The target is a hemerythrin domain-containing protein from Anaeromyxobacter, possibly a single domain of it. The binding site lies on its helices, where aromatic and aliphatic side chains mingle with charged ones. The binder is a nanobody, and each chain is numbered sequentially, without an antibody numbering scheme. All structures and binding effects described here are computed, not measured.

Target sequence: MSVEWTRDLALEHEELDHEHALLFARLDAVSALLDTGAPAEIEQAVAALADALVSHLAAEEALMEEAHYPERGRHKSAHELFVADFLRMRAELREEGPTPFVASWLRIRIPEWLRFHIRVNDAPLAAHLARPHPGPQPRPQPRPQPRPQPDDLRPRKRRRRRDGGRPA

Starting nanobody: EVQLQASGGGLVQAGGSLRLSCAASRSISGFYYVGWYRQAPGKQRELVASISFFGFLNYPDSVKGRFAISRDNAENTVYLQMNSLKPEDTAVYYCNTIDFNAEEFWGQGTQVTVSS

Backbone model:
């Protein structure tokens, strides 16, 4: 199965588009190794992918801070959800090797996540970056509720649902 | 914009089973996390089960081996199968989802009461 960046994912932001294309190329290389690679080779390729992903997500977060992007909190939360699951996959790969679950993750789920993330989270960021920077003047959007701590996994209510969640 | 409808609660004797359902108004294939939480009177709401977009399951030790979360994307429904129920499982149970934009949605609670 090949994994590729396609032009419909273009954000018209040179650095982000370049980095996204590189991430898809790394995913494709990992996918090819799952067929024939030794477990150590697969672990090394996944480690390189992890470094590239972490660096890329951090670069996006820096762009959001520099641009005073109003949705940076929610965008960062989307990164954190993915990173938590990515770390769990890394742990399974180290413990059990490239199980069918890990292989499906690398071949299918991560590329699907990246496409969703680009379209849902990165496209609005790129649009914001393309405008003259107006400064922090937009009316406050409802902020996402904080995620619970690891020992308390109750999510806080998000946005204007103060009466919402109505636990009955 | 997303509505979640929980059902299946009720009264059950210790050792019994219940299956909770949470129906969503939109396709749940577009949600990153789906999960169940519970809250007993005077206690904090706590996670009971979750499943991520990537298929990772999470259960606290208090329910591990007894409860199972699943989702049916075709029916837009999340289930919680609860087996070997104990009086300490008595609580209001809530379903919850988090989408790819990290926006969170909650269902109405359903009461589960386990008699000794």
């Amino acid at each position: 199965m090949s994994v590729e960046w396609t032009r419909d994912l273009a954000l018209e932001h040179e650095e982000l588009d370049h980095e996204h294309a590189l991430l898809f190329a790394r995913l494709d290389a990992v996918s090819a190794l799952l067929d024939t690679g030794a477990p150590a080779e697969i672990e090394q390729a996944v480690a390189a992918l992890a470094d590239a992903l972490v660096s890329h997500l951090a670069a996006e977060e820096a762009l959001m801070e520099e641009a005073h992007y109003p949705e940076r909190g929610r965008h960062k939360s989307a990164h954190e959800l993915f990173v938590a699951d990515f770390l769990r996959m890394r742990a399974e790969l180290r413990e059990e090797g490239p199980t069918p679950f890990v292989a499906s993750w690398l071949r299918i789920r991560i590329p699907e996540w990246l496409r969703f993330h680009i379209r849902v989270n990165d496209a609005p960021l790129a649009a914001h970056l393309a405008r003259p920077h107006p400064g922090p003047q937009p009316r406050p959007q409802p902020r996402p509720q904080p995620r619970p701590q690891p020992d308390d996994l109750r999510p806080r209510k998000r946005r204007r649902r103060r009466d919402g969640g109505r636990p009955a | 914009e997303v509505q979640l409808q929980a059902s299946g609660g009720g009264l059950v004797q210790a050792g019994g089973s219940l299956r909770l359902s949470c129906a969503a108004s939109r396709s749940i294939s577009g949600f990153y996390y789906v999960g169940w939480y519970r809250q007993a009177p005077g206690k904090q709401r706590e996670l009971v089960a979750s499943i991520s977009f990537f298929g990772f399951l999470n259960y606290p030790d208090s329910v591990k081996g007894r409860f199972a979360i699943s989702r049916d994307n075709a029916e837009n429904t999340v289930y919680l199968q609860m087996n070997s129920l104990k009086p300490e499982d008595t609580a209001v149970y809530y379903c919850n989802t988090i989408d790819f934009n990290a926006e969170e949605f909650w269902g109405q609670g359903t009461q589960v009461t386990v008699s000794s």

At the start, the nanobody's CDR2 loop lays F53, F54 and F56 against the target, around its W105, R109 and W113. Y32 in CDR1 and S52 in CDR2 both hydrogen-bond to target D85, while CDR3 reaches target R74, F116 and N121. Each variant is built on and compared with the reference, the best design so far.

The first variant makes the replacement N101S in CDR3, and predicted binding is stronger. The asparagine rested against target R74 and hydrogen-bonded to N121, whereas serine only grazes these residues, A78 and V120. The pose shifts, bringing binder A102 against target A78, while binder Y32 loses its packing with D85 but keeps the hydrogen bond. The benefit may come from how the loop settles, since the serine itself does little. This variant becomes the reference.

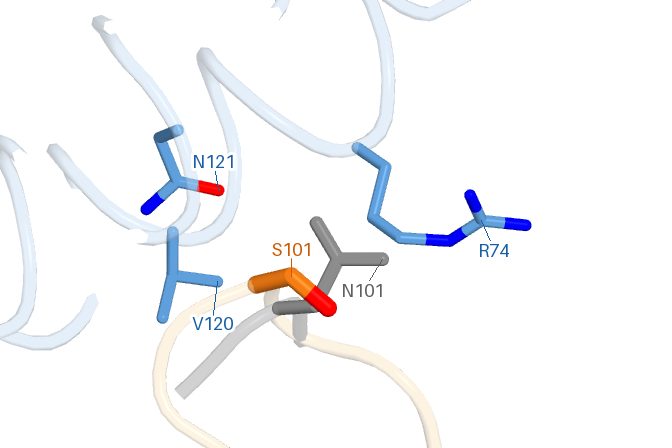
N101S near target R74, V120 and N121, with the old side chain in gray, the new one in orange and target residues in blue. In every panel, a dashed line is a polar contact in that particular model; the text follows the consensus of the predictions, so the two can differ.

Next door, A102T leaves predicted affinity about the same. Alanine lies against target R74, S77 and A78. Threonine keeps the packing with S77 and A78 and forms hydrogen bonds with R74. These bring no evident gain, perhaps because exposed polar groups are already well served by water. A102 stays.

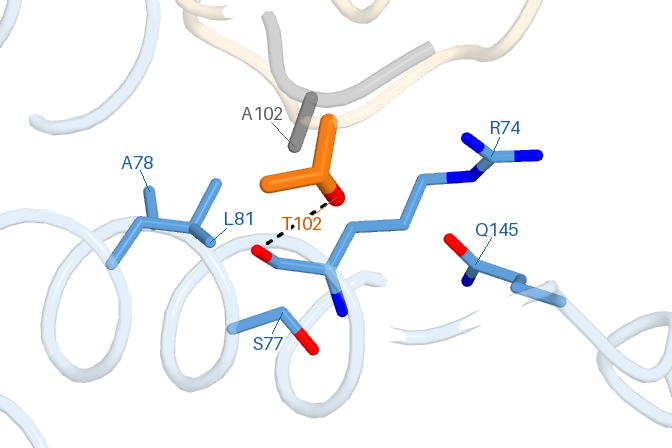
A102T with target R74, S77, A78, L81 and Q145, the old binder laid onto the new pose.

In CDR1, Y32L is predicted to impair binding. The tyrosine sits against target L81 and W113 and hydrogen-bonds to D85 and the backbone of L81. Leucine, shorter and without a hydroxyl, contacts only A78 and L81. The pose shifts and other residues gain contacts, including a backbone hydrogen bond from binder F53 to target R109, but these apparently cannot replace the tyrosine's mix of ring and polar tip. Y32 is kept.

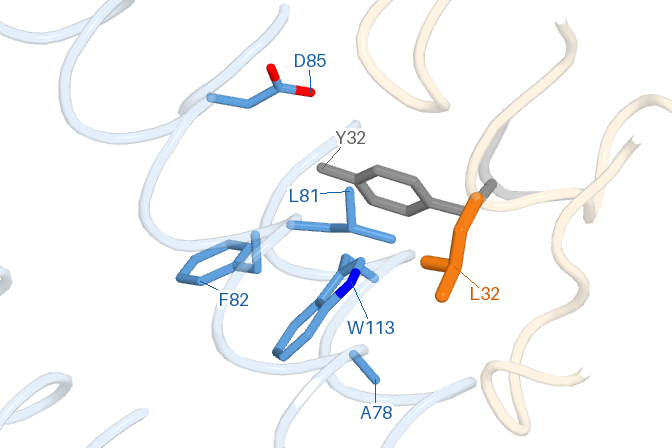
Y32L with target A78, L81, F82, D85 and W113.

A variant combining F56Y in CDR2 with F100L in CDR3 scores below the reference. Tyrosine 56 preserves the phenylalanine's contacts with target D85, R88, F101 and W105 and adds packing and a hydrogen bond at M89. Leucine 100 still meets target F116 and N121 but loses W113, and the pose shifts. The lost aromatic contact is a plausible cause, though the two replacements cannot be judged separately. Neither is kept.

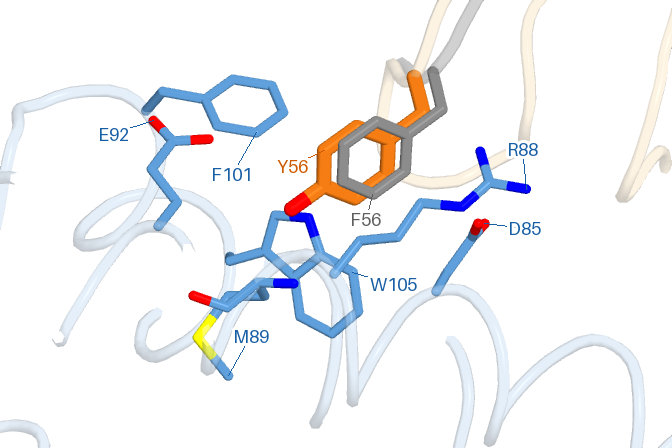
F56Y with target D85, R88, M89, E92, F101 and W105.

With Y33R in CDR1 and S52T in CDR2, predicted affinity is higher. Y33 has no stable target contact in the reference, and arginine only brushes L81. Threonine keeps the serine's hydrogen bond to target D85 and, with its extra methyl group, also fits against that residue. Elsewhere, binder E103 gains a salt bridge with target R74. A snugger fit at D85 and the new charge pair could both help, but neither replacement can take the credit alone. Both enter the new reference.

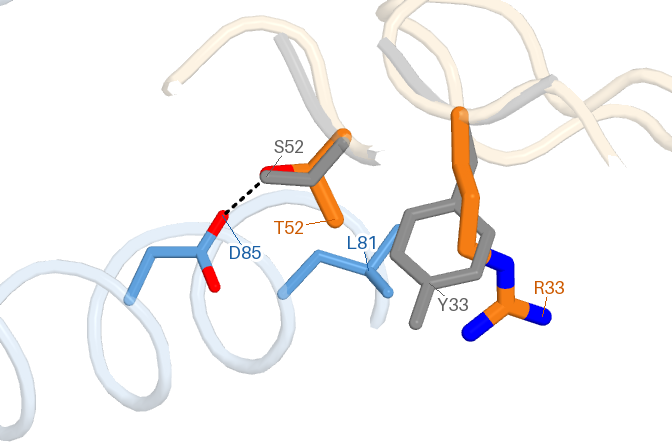
Y33R and S52T with target L81 and D85.

Pairing L57I in CDR2 with E103R in CDR3 makes little difference to predicted binding. Position 57 loses its backbone hydrogen bond to target R88, and arginine 103 merely leans on target R74, with which glutamate formed a salt bridge. Meanwhile, binder N58 gains a hydrogen bond to R88 and binder S101 one to N121. These may offset the losses, or the original contacts may count for little. The reference stands.

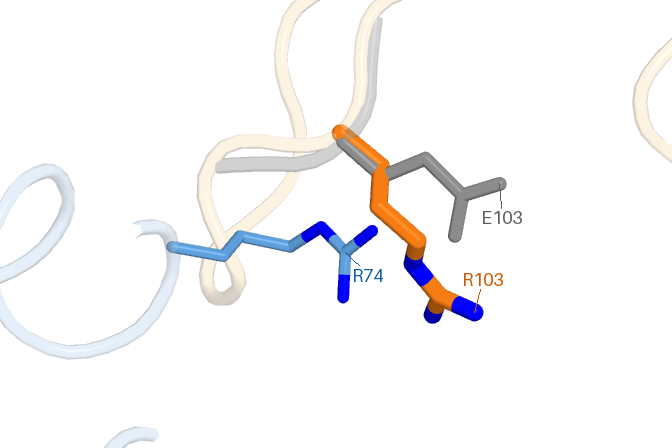
E103R beside target R74.

The CDR3 replacements S101Q and A102Y together score about level with the reference. Glutamine reaches target V120, which serine only skimmed, and hydrogen-bonds to its backbone. Tyrosine keeps the alanine's contacts with R74 and S77 and trades A78 for L81. The pose shifts, so this stretch seems able to accommodate larger side chains without profiting from them. Neither is carried forward.

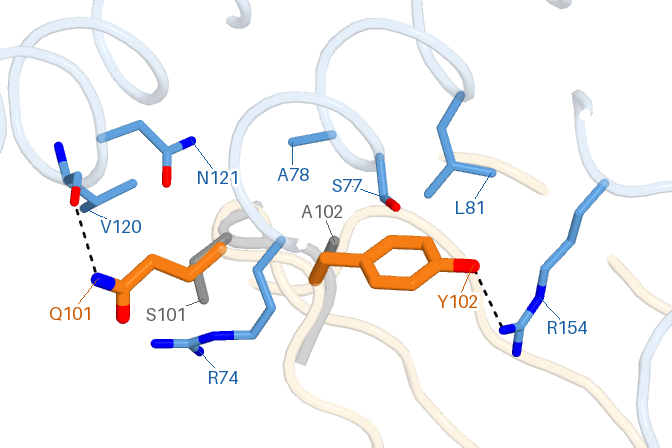
A102Y and S101Q with target R74, S77, A78, L81, V120, N121 and R154, the old binder laid onto the new pose.

For F54W in CDR2, predicted binding is weaker. The phenylalanine nestles among target F82, D85, W105, R109, I110 and W113, and its backbone hydrogen-bonds to W105. Tryptophan touches the same residues, but the bond to W105 gives way to one with D85, and binder T52 loses both its hydrogen bond and its packing there. The larger ring appears to enter the pocket at its neighbor's expense. F54 remains.

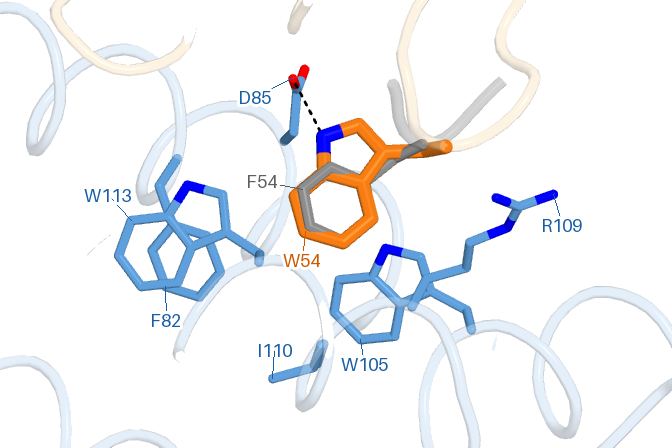
F54W among target F82, D85, W105, R109, I110 and W113.

At the same position, F54H scores far below the reference. Histidine retains most of the phenylalanine's neighbors but loses target I110 and the backbone bond to W105, and the pose shifts. A smaller, more polar ring probably fills this largely hydrophobic pocket poorly and costs more to pull out of water. A new hydrogen bond between binder S101 and target N121 does not make up for it, and the replacement is dropped.

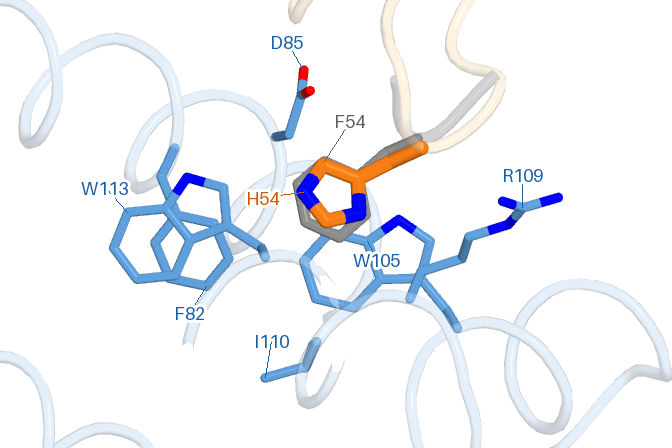
F54H among target F82, D85, W105, R109, I110 and W113.

S29L, in CDR1, has no clear effect on predicted affinity. Serine and leucine alike make only glancing contact with target F116. A hydrophobic side chain helps mainly when it is buried, and this position seems too peripheral for that. S29 stays.

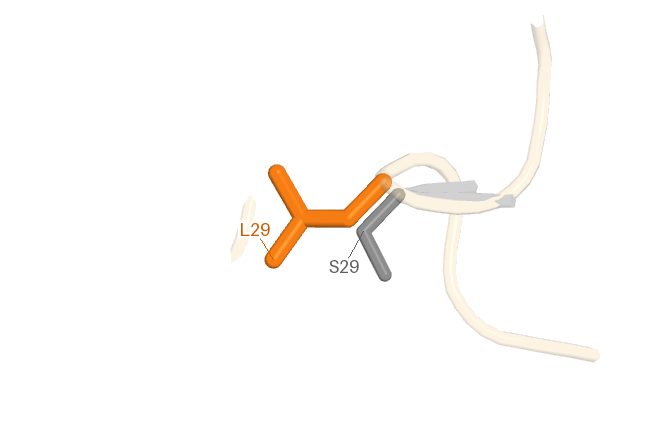
S29L, with no target residue close enough to be drawn.

Combining R33W in CDR1 with L57D in CDR2 is predicted to impair binding severely. Tryptophan loses the arginine's faint contact with target L81. Aspartate loses the leucine's backbone hydrogen bond to target R88 and forms no salt bridge, despite their opposite charges. The variant containing L57I lost that same bond without a net penalty, so the contacts do not explain a drop this large. Both replacements are discarded.

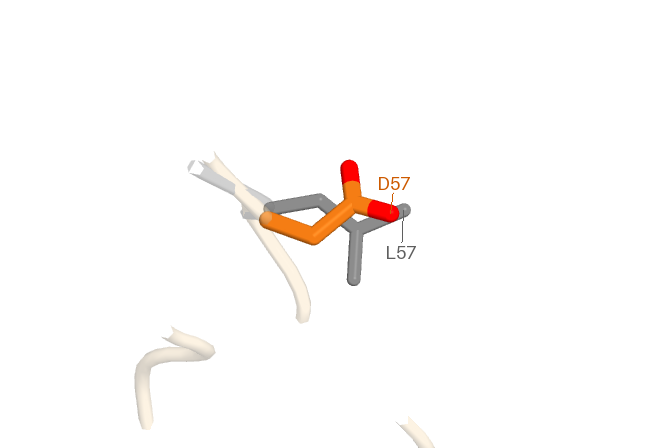
L57D, with no target residue close enough to be drawn.

With F53L in CDR2 and S101A in CDR3, predicted affinity is much lower. In the reference, F53 lies against target R109, E112 and W113, where a flat ring suits the tryptophan and the long charged side chains, while S101 makes only light contacts. The variant cannot be placed reliably on the target, so its own contacts are unknown. Losing the ring is the likelier cause, though this is not isolated. The reference is unchanged.

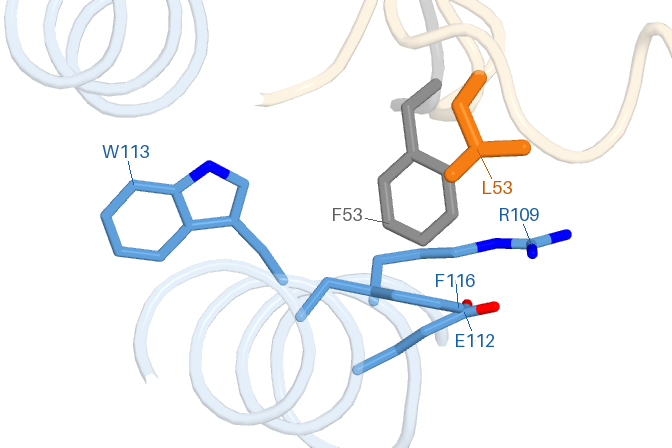
F53L with target R109, E112, W113 and F116.

The CDR3 replacement I98F gives weaker predicted binding. Isoleucine hardly reaches target L81, whereas phenylalanine presses against it and the pose shifts. The added contact alone does not explain the loss, but the extra bulk may nudge the nanobody out of a better fit. I98 is retained.

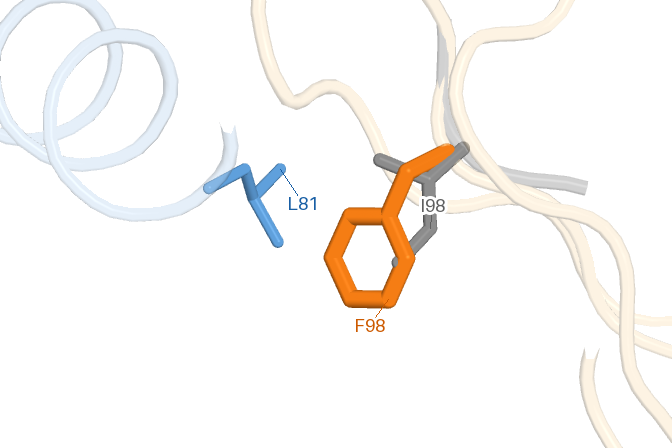
I98F beside target L81.

Back in CDR2, T52I lowers predicted affinity. Isoleucine is branched like threonine and still lies against target D85, but it has no hydroxyl to bond with the carboxylate. Binder F56 also loses its contact with D85. Covering a charged group without giving it a partner is generally costly, which suggests why the position suits serine or threonine. T52 is kept.

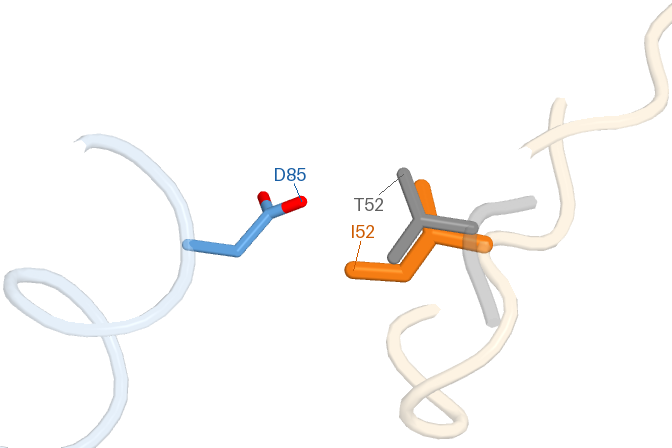
T52I beside target D85.

When Y32F in CDR1 is joined with F53L in CDR2, predicted binding is far weaker. One replacement removes the hydroxyl that serves target D85 and the L81 backbone, and the other removes the ring lying against R109, E112 and W113. No dependable model of the complex emerges. Both variants containing F53L share this fate, which casts suspicion on it, although each carries a second change. Neither replacement is adopted.

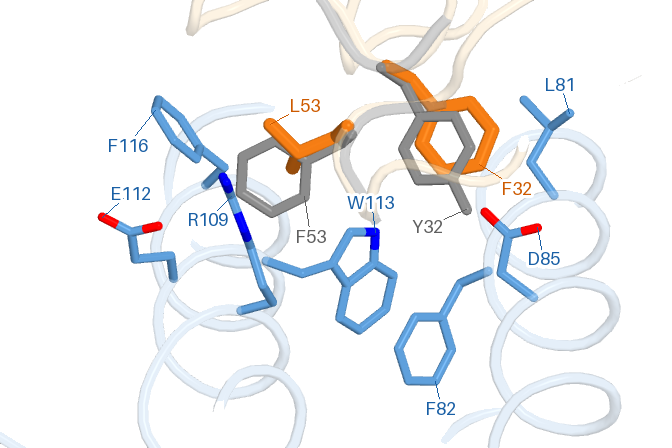
Y32F and F53L with target L81, F82, D85, R109, E112, W113 and F116, the variant laid onto the earlier design's pose.

The CDR2 variant F54R scores far below the reference. It puts a flexible, positively charged side chain in place of the ring held among target F82, W105, I110 and W113. Its binding position is too uncertain to read contacts from. Burying a charge there, close to target R109, is probably unfavorable even with D85 nearby. F54 stays.

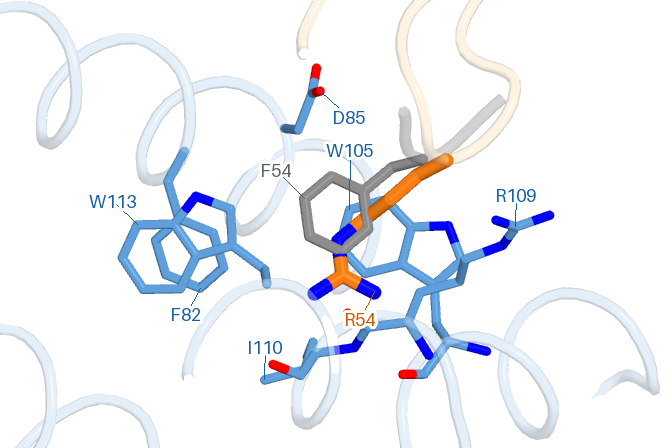
F54R with target F82, D85, W105, R109, I110 and W113, the variant laid onto the earlier design's pose.

The best design overall carries Y33R, S52T and N101S. Its predicted binding is much stronger than that of the starting nanobody, and its interface is modelled with moderate confidence.

Final nanobody: EVQLQASGGGLVQAGGSLRLSCAASRSISGFYRVGWYRQAPGKQRELVASITFFGFLNYPDSVKGRFAISRDNAENTVYLQMNSLKPEDTAVYYCNTIDFSAEEFWGQGTQVTVSS

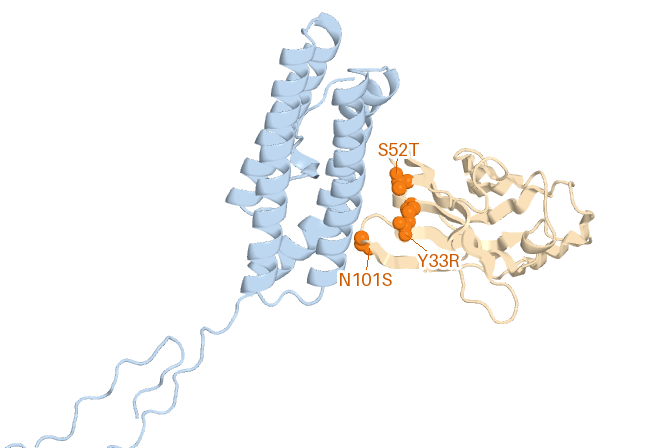
The final complex, with the target in pale blue, the binder in pale orange and the side chains that differ from the start as orange spheres.

The predictions favor a binder that meets this target with aromatic rings and supplies hydroxyl groups to its D85. The clearest preference is for phenylalanine at binder position 54, in the pocket lined by target F82, W105, I110 and W113, where a larger ring, a polar ring and a positive charge all fare worse. Binder Y32 contributes both a ring and a hydroxyl, and position 52 suits a small hydroxyl-bearing residue, threonine in the best design. Binder F53, F56 and F100 extend the aromatic surface and appear worth keeping, though they were changed only in combinations.

Around the edge, serine is favored over asparagine at binder position 101, while positions 29 and 102 tolerate the larger side chains tried without predicted gain. R33 belongs to the best design, but its own contribution is unresolved, and the salt bridge from binder E103 to target R74 seems dispensable. The predictions argue against removing the hydroxyls near target D85, adding a bulky ring at binder position 98, pairing tryptophan at 33 with aspartate at 57, or giving up the aromatic contacts with target W113.